The target is a cupin 2 conserved barrel domain-containing protein from Anaerolineales, and the sequence used may represent a single domain of it. Its binding site spans several β-strands and their connecting loops, presenting both nonpolar and charged side chains to the binder, an antibody Fv.

Target sequence: MTQTTLYPAWQEVIQYSDAGPNPQKIIETDNFRAVIVGLNAGQKIPSHPAPASTYHFFAGTGSIIVNGERFAVQAGTTVVVPDGATRSIEAETKLAFLGAQAAQINQ

Starting design: VH: EVQLLESGGGLVQPGGSLRLSCAASGFTISDYYMSWVRQAPGKGLEWVSAILLYTGSTYYADSVKGRFTISRDNSKNTLYLQMNSLRAEDTAVYYCVKDTYYDIFTGETSEGSWGRGTTVTVSS VL: QSVLTQPPSVSEAPGQRVTIACSGSSSEIENTDVSWYQQLPGKAPTLLIYYDDKRASGVSDRFSGSKSGTSASLAISGLQSEDEADYYCAAPGTKPGEEVFGGGTKVTVL

The predicted pose of the binder on its target:
Amino acid sequence: MTQTTLYPAWQEVIQYSDAGPNPQKIIETDNFRAVIVGLNAGQKIPSHPAPASTYHFFAGTGSIIVNGERFAVQAGTTVVVPDGATRSIEAETKLAFLGAQAAQINQ
Amino acid sequence: EVQLLESGGGLVQPGGSLRLSCAASGFTISDYYMSWVRQAPGKGLEWVSAILLYTGSTYYADSVKGRFTISRDNSKNTLYLQMNSLRAEDTAVYYCVKDTYYDIFTGETSEGSWGRGTTVTVSS
Amino acid sequence: QSVLTQPPSVSEAPGQRVTIACSGSSSEIENTDVSWYQQLPGKAPTLLIYYDDKRASGVSDRFSGSKSGTSASLAISGLQSEDEADYYCAAPGTKPGEEVFGGGTKVTVL
């Protein structure tokens, strides 16, 4: 990614699938990744550990679960999840969010 | 094909030390969350330690914290468990584990895998 | 360290269905994704089920997982002698990278 890219509206990027999450890549570099994800009602992102991440919700309602603790999410909600924490996201209604996370640190 | 081959187990006296090795093939260990799990004779499975993918931070069960150190050598694609101040209750088969990993970026899952284990016996 | 609750043993005749329960708290079971492992006598554990109900690659469709509330379940249909093994449920713990296991269930084919 060597140039500025404009995404004027998340609605034009997002994709929903009856088969499950269909993430749309925004950026992928050695140190940083971001996706826009749509979930139909009742779908989820399964529990998984991941790097420190920020999730910002554009629309809908649901939950994010971090290390077994459930937090309600809605449009405008931002959640910061630390490195290695197990997280999942459950859609109550059709849910739309940005996920941004560290990719790889120097190891 | 994913393979995990543990080595370095053996008989050791209480208070002694051992270093376990886990040689990985078919995947790059620095791309996954890795852990050690043990099983005492006739008992269930007990998580021992994990090393985090991105920060390399390490975490331990309370029963081994301060005595055991997990590490990896990415150039050798090898995971280690340094076990110090060993006790009789550390006697177990030790398994190297590649954790199941979900990548939100691709929407894909890499299924976890276990090694065959290496036996540690702590006895006078 | 927490231990998920499983019955210590179950048994059934060949061809029958056996079900193994795994229970815990909301933070241990309901709000997590449960995995199941098979451990044949003298062997390492192998993954059967992840994400509550997804079969791992190569696992027979005779194995199925489910979860309701704070209880997860593994079912084995068409029980065969080669299914005699210990079965463990597992879920993420509160420490990063931690896995919390059930106590294990020995399945016996009568």
């Amino acid at each position: 990614m060597t140039q500025t890219t404009l995404y004027p509206a998340w609605q034009e990027v997002i994709q929903y699938s009856d088969a499950g999450p269909n993430p749309q890549k925004i950026i992928e570099t050695d140190n940083f990744r971001a996706v826009i994800v749509g979930l139909n009602a009742g779908q989820k992102i399964p529990s998984h550990p991941a790097p420190a991440s920020t999730y910002h919700f554009f629309a809908g309602t649901g939950s994010i679960i971090v290390n077994g603790e459930r937090f309600a999410v809605q449009a405008g909600t931002t959640v910061v999840v630390p490195d290695g924490a197990t997280r999942s996201i459950e859609a109550e209604t059709k849910l739309a969010f940005l996920g941004a996370q560290a990719a790889q640190i120097n190891q | 094909e994913v393979q995990l081959l543990e080595s370095g187990g053996g008989l050791v006296q209480p208070g002694g030390s051992l270093r376990l090795s886990c040689a990985a093939s078919g995947f790059t260990i620095s791309d996954y969350y890795m852990s050690w799990v043990r099983q005492a004779p006739g008992k269930g499975l007990e998580w021992v330690s994990a090393i985090l993918l991105y920060t390399g931070s390490t975490y331990y069960a309370d029963s081994v914290k301060g005595r055991f150190t997990i590490s990896r050598d990415n150039s050798k694609n090898t995971l280690y468990l340094q076990m110090n101040s060993l006790r009789a209750e550390d006697t177990a088969v030790y398994y190297c584990v590649k954790d199941t990993y979900y990548d939100i970026f691709t929407g894909e899952t890499s299924e976890g895998s276990w090694g065959r284990g290496t036996t540690v016996t702590v006895s006078s | 360290q927490s231990v998920l609750t499983q019955p210590p043993s179950v048994s059934e005749a060949p061809g029958q269905r056996v079900t193994i329960a795994c229970s815990g708290s909301s933070s241990e079971i309901e709000n997590t994704d449960v995995s199941w492992y098979q451990q044949l006598p003298g062997k390492a554990p192998t993954l059967l089920i992840y994400y509550d109900d997804k079969r791992a690659s190569g696992v027979s469709d005779r194995f199925s997982g489910s979860k309701s509330g704070t209880s997860a379940s593994l079912a084995i249909s068409g029980l065969q002698s080669e299914d005699e093994a210990d079965y463990y449920c597992a879920a993420p713990g509160t420490k990063p990278g931690e896995e919390v296991f059930g106590g294990g269930t020995k399945v016996t084919v009568l």

Residues are numbered sequentially along each chain rather than by an antibody convention. All structures and binding effects described here are computed, and none has been measured.

In the starting model, heavy-chain CDR-H3 lies against the target's strands, while CDR-H2 sits near target Pro51 and Asp83. The light chain meets the stretch from target Lys44 to Ser47 and the region around Gly68. This design is the initial running best.

The first variant changes heavy-chain isoleucine 104 to proline, and predicted binding is unchanged. In CDR-H3, the isoleucine packs against target Val37 and Phe97, whereas proline only grazes Pro23, Val35, His48 and Gln101. Heavy-chain Thr55 also loses its packing against target Asp83. The isoleucine's nonpolar contacts appear dispensable, but the mutation offers no advantage and is not kept.

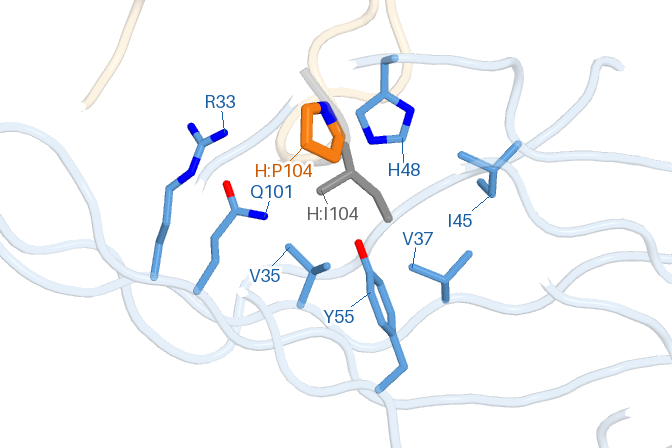
Heavy-chain isoleucine 104 to proline, with the old side chain in gray, the new one in orange and target residues, including Val35, Val37 and His48, in blue. Throughout, dashed lines are the polar contacts of just the one model drawn; the text goes by what most predictions agree on, which may be fewer bonds.

Mutating heavy-chain threonine 100 to proline is expected to reduce affinity. Neither residue makes a lasting contact with the target, so the contacts do not explain the result. Proline restricts the backbone and lacks an amide hydrogen, which may disturb the shape of CDR-H3. Threonine stays.

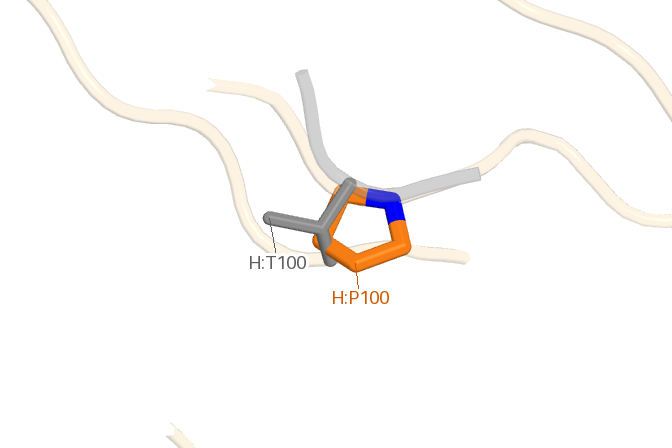
Heavy-chain threonine 100 to proline, with no target residue near enough to be shown.

With light-chain threonine 32 changed to asparagine, predicted binding is improved. The CDR-L1 threonine only brushes target Ser47, but asparagine forms a hydrogen bond to it, while neighboring light-chain Asp33 gives up one of its own bonds to that serine. The longer amide side chain may be a better-placed partner for the hydroxyl. This variant becomes the running best.

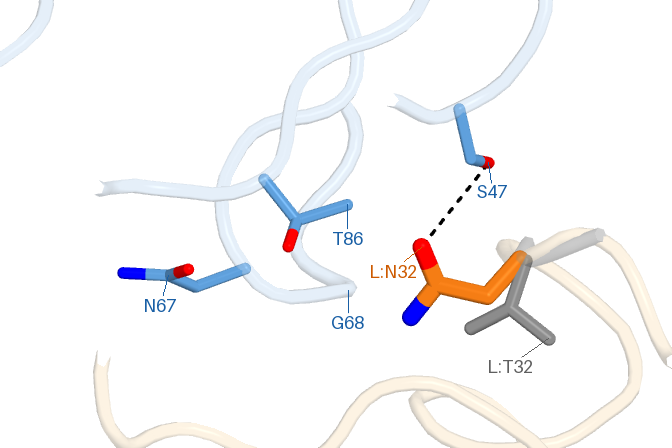
Light-chain threonine 32 to asparagine, beside target Ser47, Asn67, Gly68 and Thr86.

Heavy-chain serine 57 to tyrosine, in CDR-H2, has no appreciable effect on predicted affinity. Serine makes only marginal contact with target Asp83, and the much larger aromatic ring finds no steady partner. The mutation is set aside.

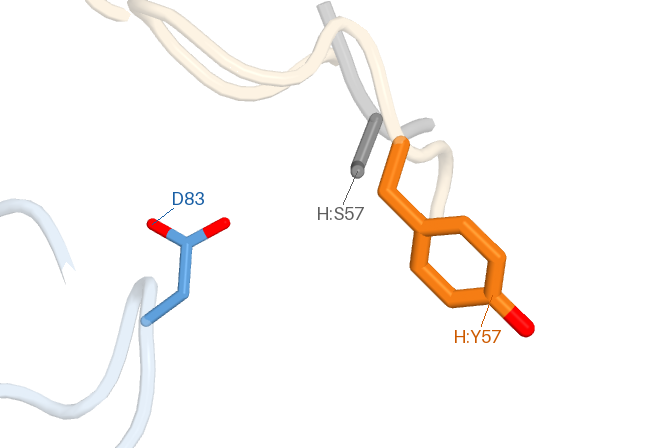
Heavy-chain serine 57 to tyrosine, near target Asp83.

Changing light-chain serine 27 to glutamine is expected neither to help nor to hurt. Both residues rest against target Gly68 from CDR-L1, and glutamine's extra reach yields no new interaction. Serine is retained.

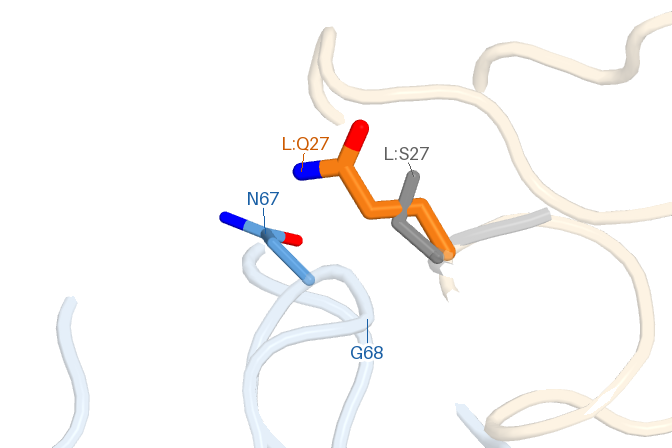
Light-chain serine 27 to glutamine, next to target Asn67 and Gly68.

The variant carrying heavy-chain threonine 55 to serine is predicted to bind more tightly. Either hydroxyl forms a hydrogen bond from CDR-H2 to target Asp83, so the contacts give no clear reason for the gain. Removing the methyl group may let the loop settle more easily. The mutation joins light-chain Asn32 in the running best.

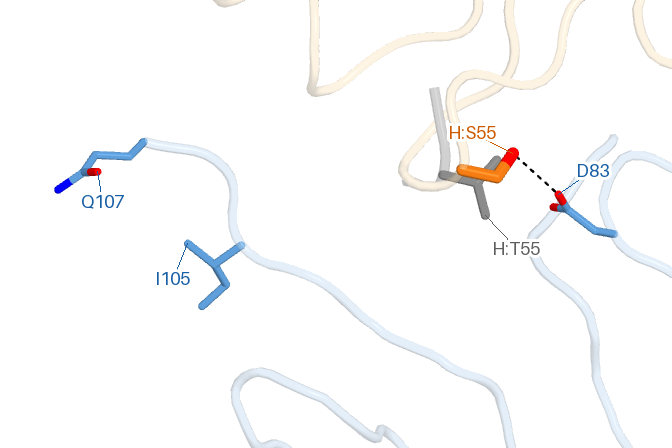
Heavy-chain threonine 55 to serine, with target Asp83, Ile105 and Gln107.

Predicted binding holds steady when the adjacent mutation, heavy-chain tyrosine 54 to lysine, is made. Lysine packs against target Pro51, Ala103 and Gln104 just as tyrosine does, suggesting that its aliphatic stem can stand in for the ring. The running best keeps tyrosine.

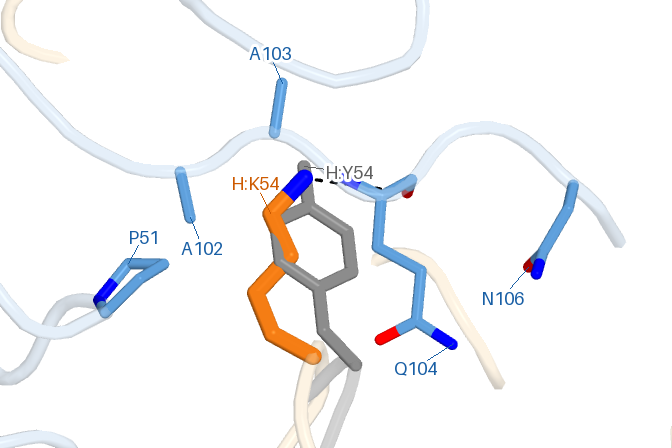
Heavy-chain tyrosine 54 to lysine, among target Pro51, Ala103 and Gln104.

Light-chain aspartate 33 to threonine is expected to hurt. From CDR-L1, the aspartate forms a salt bridge with target Lys44 and hydrogen bonds with Ser47. Threonine still packs against Ser47 but preserves none of these polar interactions. A neutral side chain cannot balance the lysine's charge, which probably contributes to the loss, and the variant is discarded.

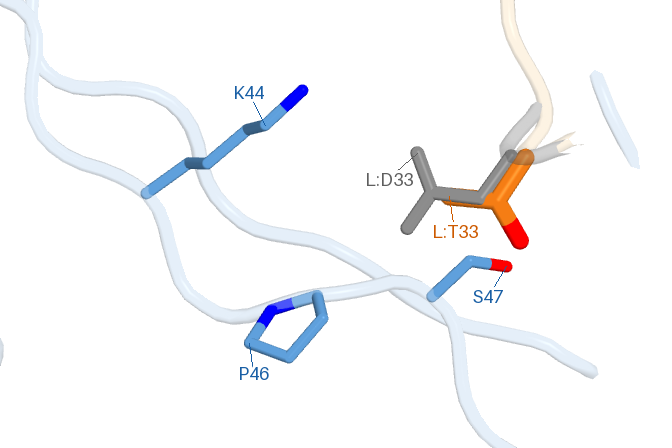
Light-chain aspartate 33 to threonine, facing target Lys44, Pro46 and Ser47.

Converting heavy-chain phenylalanine 105 to tyrosine gives a variant that is predicted to bind more weakly. The CDR-H3 phenylalanine lies on target Arg33, Ala34, Val35 and Gln101. Tyrosine keeps Arg33 and Val35 but trades the others for Lys25 and Glu28, forming a hydrogen bond to the glutamate. The hydroxyl seems to draw the ring from a better position without repaying the cost, so phenylalanine remains.

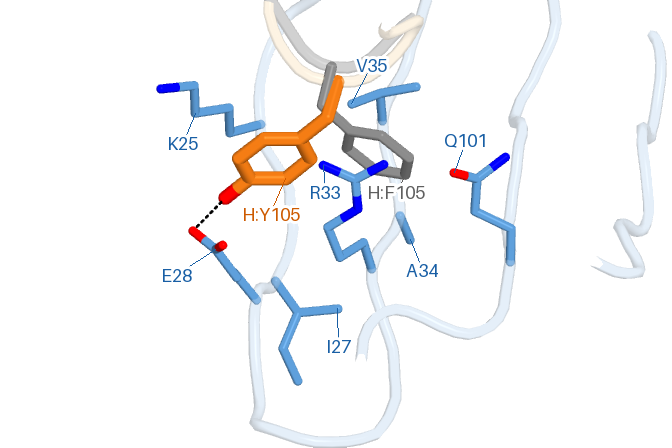
Heavy-chain phenylalanine 105 to tyrosine, with target Lys25, Glu28, Arg33, Ala34, Val35 and Gln101.

In CDR-L3, light-chain proline 92 to tryptophan is expected to enhance affinity. Proline packs only against target Thr86, whereas tryptophan also covers Ser47, His48 and Pro49 and forms a hydrogen bond to the Ser47 backbone. The indole, a broad ring system with a hydrogen-bond donor, plausibly fills space that proline leaves empty.

The heavy chain adjusts as well. Its Tyr54 gains packing against target Arg33, its Ser55 meets target Pro51, and its Ser57 bonds to target Asp83. Meanwhile, heavy-chain Tyr33 loses contact with target Ala50, and heavy-chain Leu52 with target Asp83. Some of the benefit may come from this wider rearrangement. The variant is adopted as the running best.

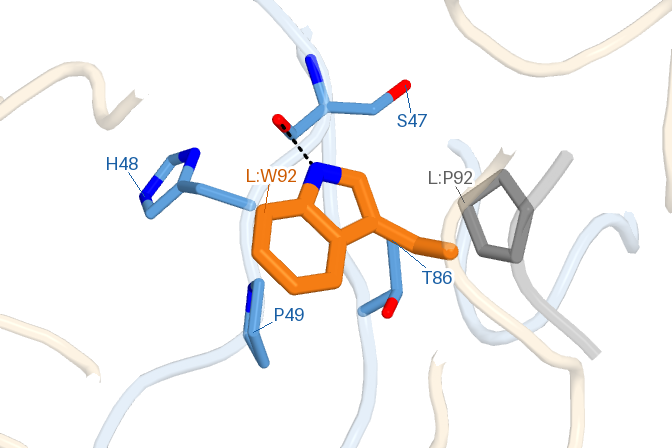
Light-chain proline 92 to tryptophan, against target Ser47, His48, Pro49 and Thr86.

For light-chain glycine 97 to alanine, predicted binding is essentially the same. This CDR-L3 position bonds to target Gly84 backbone to backbone, an interaction that survives the added methyl group. Light-chain Asp33 regains a hydrogen bond to target Ser47 without evident benefit, and glycine is kept.

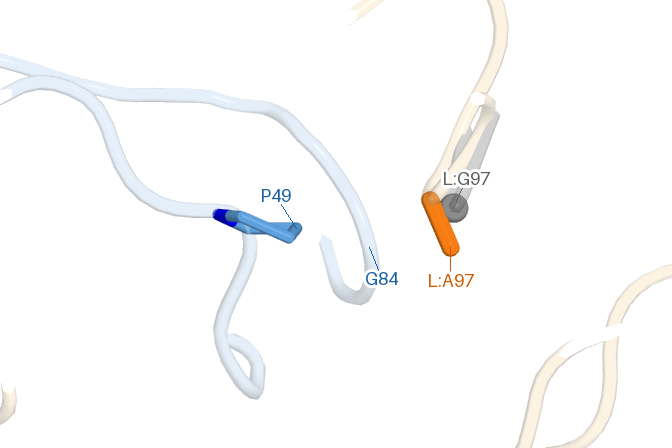
Light-chain glycine 97 to alanine, near target Pro49 and Gly84.

Heavy-chain tyrosine 54 to glycine leaves expected affinity about where it was. In the current running best, the tyrosine forms hydrogen bonds to the backbone of target Thr29, Phe32 and Arg33 and packs against Phe32, Arg33, Pro51, Ala102 and Ala103. Glycine merely skims Gln104 and Asn106.

Elsewhere, heavy-chain Leu52 gains packing against target Gly84 and light-chain Ser27 bonds to the target Gly68 backbone, while heavy-chain Ser55 and light-chain Trp92 lose target Pro51 and His48, respectively. Either these shifts compensate or the tyrosine contributes less than its contacts suggest. The mutation is not carried forward.

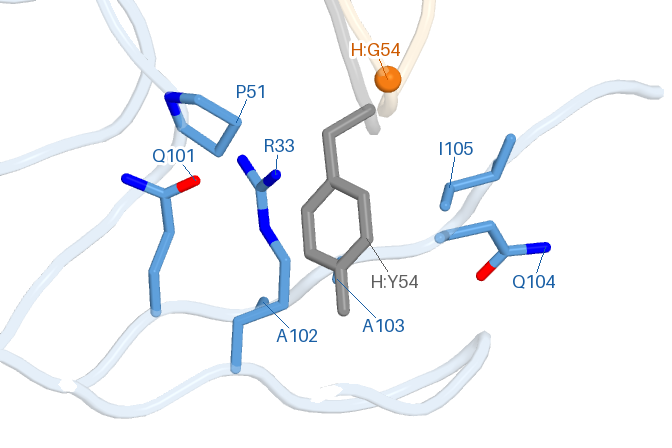
Heavy-chain tyrosine 54 to glycine, with target Arg33, Pro51, Ala102, Ala103 and Gln104.

No clear change in predicted binding follows from heavy-chain isoleucine 104 to asparagine. Packing against target Val37, Ile45 and Phe97 gives way to hydrogen bonds with His48 and Tyr55, and heavy-chain Tyr102 gains contact with target His48. Together with the proline variant, this suggests a tolerant pocket with both nonpolar and polar partners. Isoleucine stays in place.

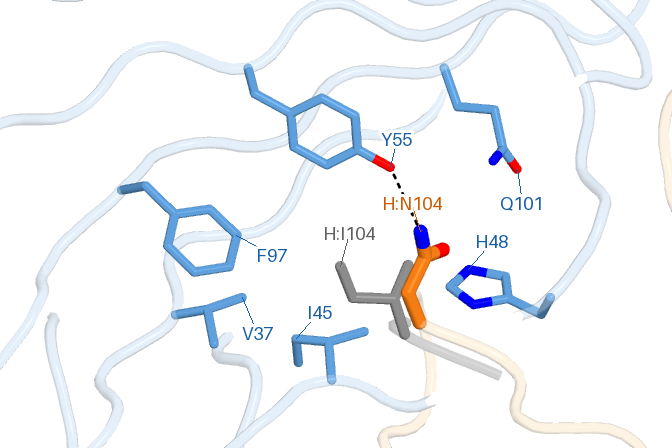
Heavy-chain isoleucine 104 to asparagine, surrounded by target Val37, Ile45, His48, Tyr55 and Phe97.

A variant with heavy-chain tyrosine 54 changed to phenylalanine is predicted to bind about as tightly as the running best. Without the hydroxyl, the hydrogen bonds to the target backbone disappear, but the ring keeps its packing and adds target Asp30, Asn31 and Gln101. As with lysine and glycine, side-chain identity seems to matter little here, and tyrosine is retained.

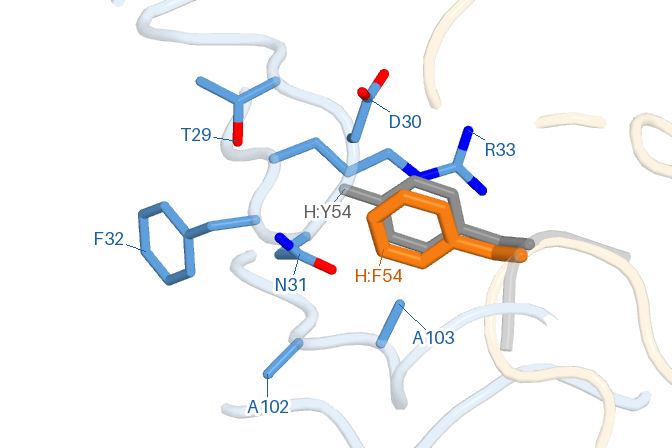
Heavy-chain tyrosine 54 to phenylalanine, beside target Thr29 through Arg33, Ala102 and Ala103.

The best design overall combines light-chain threonine 32 to asparagine, heavy-chain threonine 55 to serine and light-chain proline 92 to tryptophan. It is predicted to bind far more tightly than the starting design, and its interface is modelled with confidence.

Final design: VH: EVQLLESGGGLVQPGGSLRLSCAASGFTISDYYMSWVRQAPGKGLEWVSAILLYSGSTYYADSVKGRFTISRDNSKNTLYLQMNSLRAEDTAVYYCVKDTYYDIFTGETSEGSWGRGTTVTVSS VL: QSVLTQPPSVSEAPGQRVTIACSGSSSEIENNDVSWYQQLPGKAPTLLIYYDDKRASGVSDRFSGSKSGTSASLAISGLQSEDEADYYCAAWGTKPGEEVFGGGTKVTVL

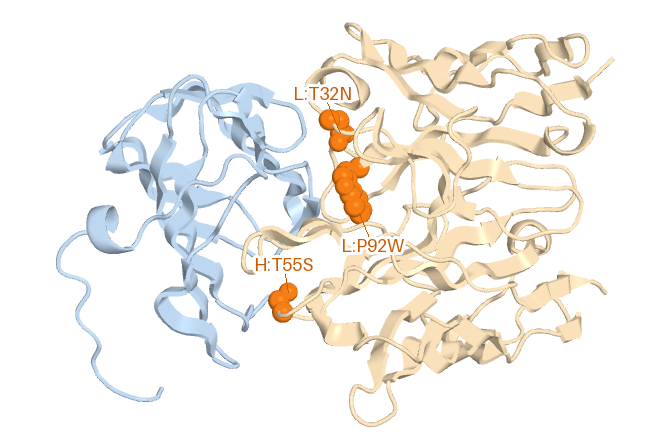
The whole final complex, with the target in pale blue, the binder in pale orange and the side chains that differ from the start as orange spheres.

Against this target, the predictions favor close engagement of the stretch from Lys44 to Pro49. That means an aspartate at light-chain 33 to pair with target Lys44, an asparagine at light-chain 32 near target Ser47, and a large aromatic residue, tryptophan, at light-chain 92 over target Ser47 to Pro49 and Thr86. They also favor phenylalanine at heavy-chain 105, lying on target Arg33 to Val35, and a small serine at heavy-chain 55, near target Pro51 and Asp83.

Heavy-chain positions 54, 57 and 104 and light-chain positions 27 and 97 accept the substitutions tried without predicted gain, even where the contacts change considerably. The changes to avoid, according to the predictions, are removing the carboxylate opposite target Lys44, adding a hydroxyl to heavy-chain Phe105, and placing proline at heavy-chain 100.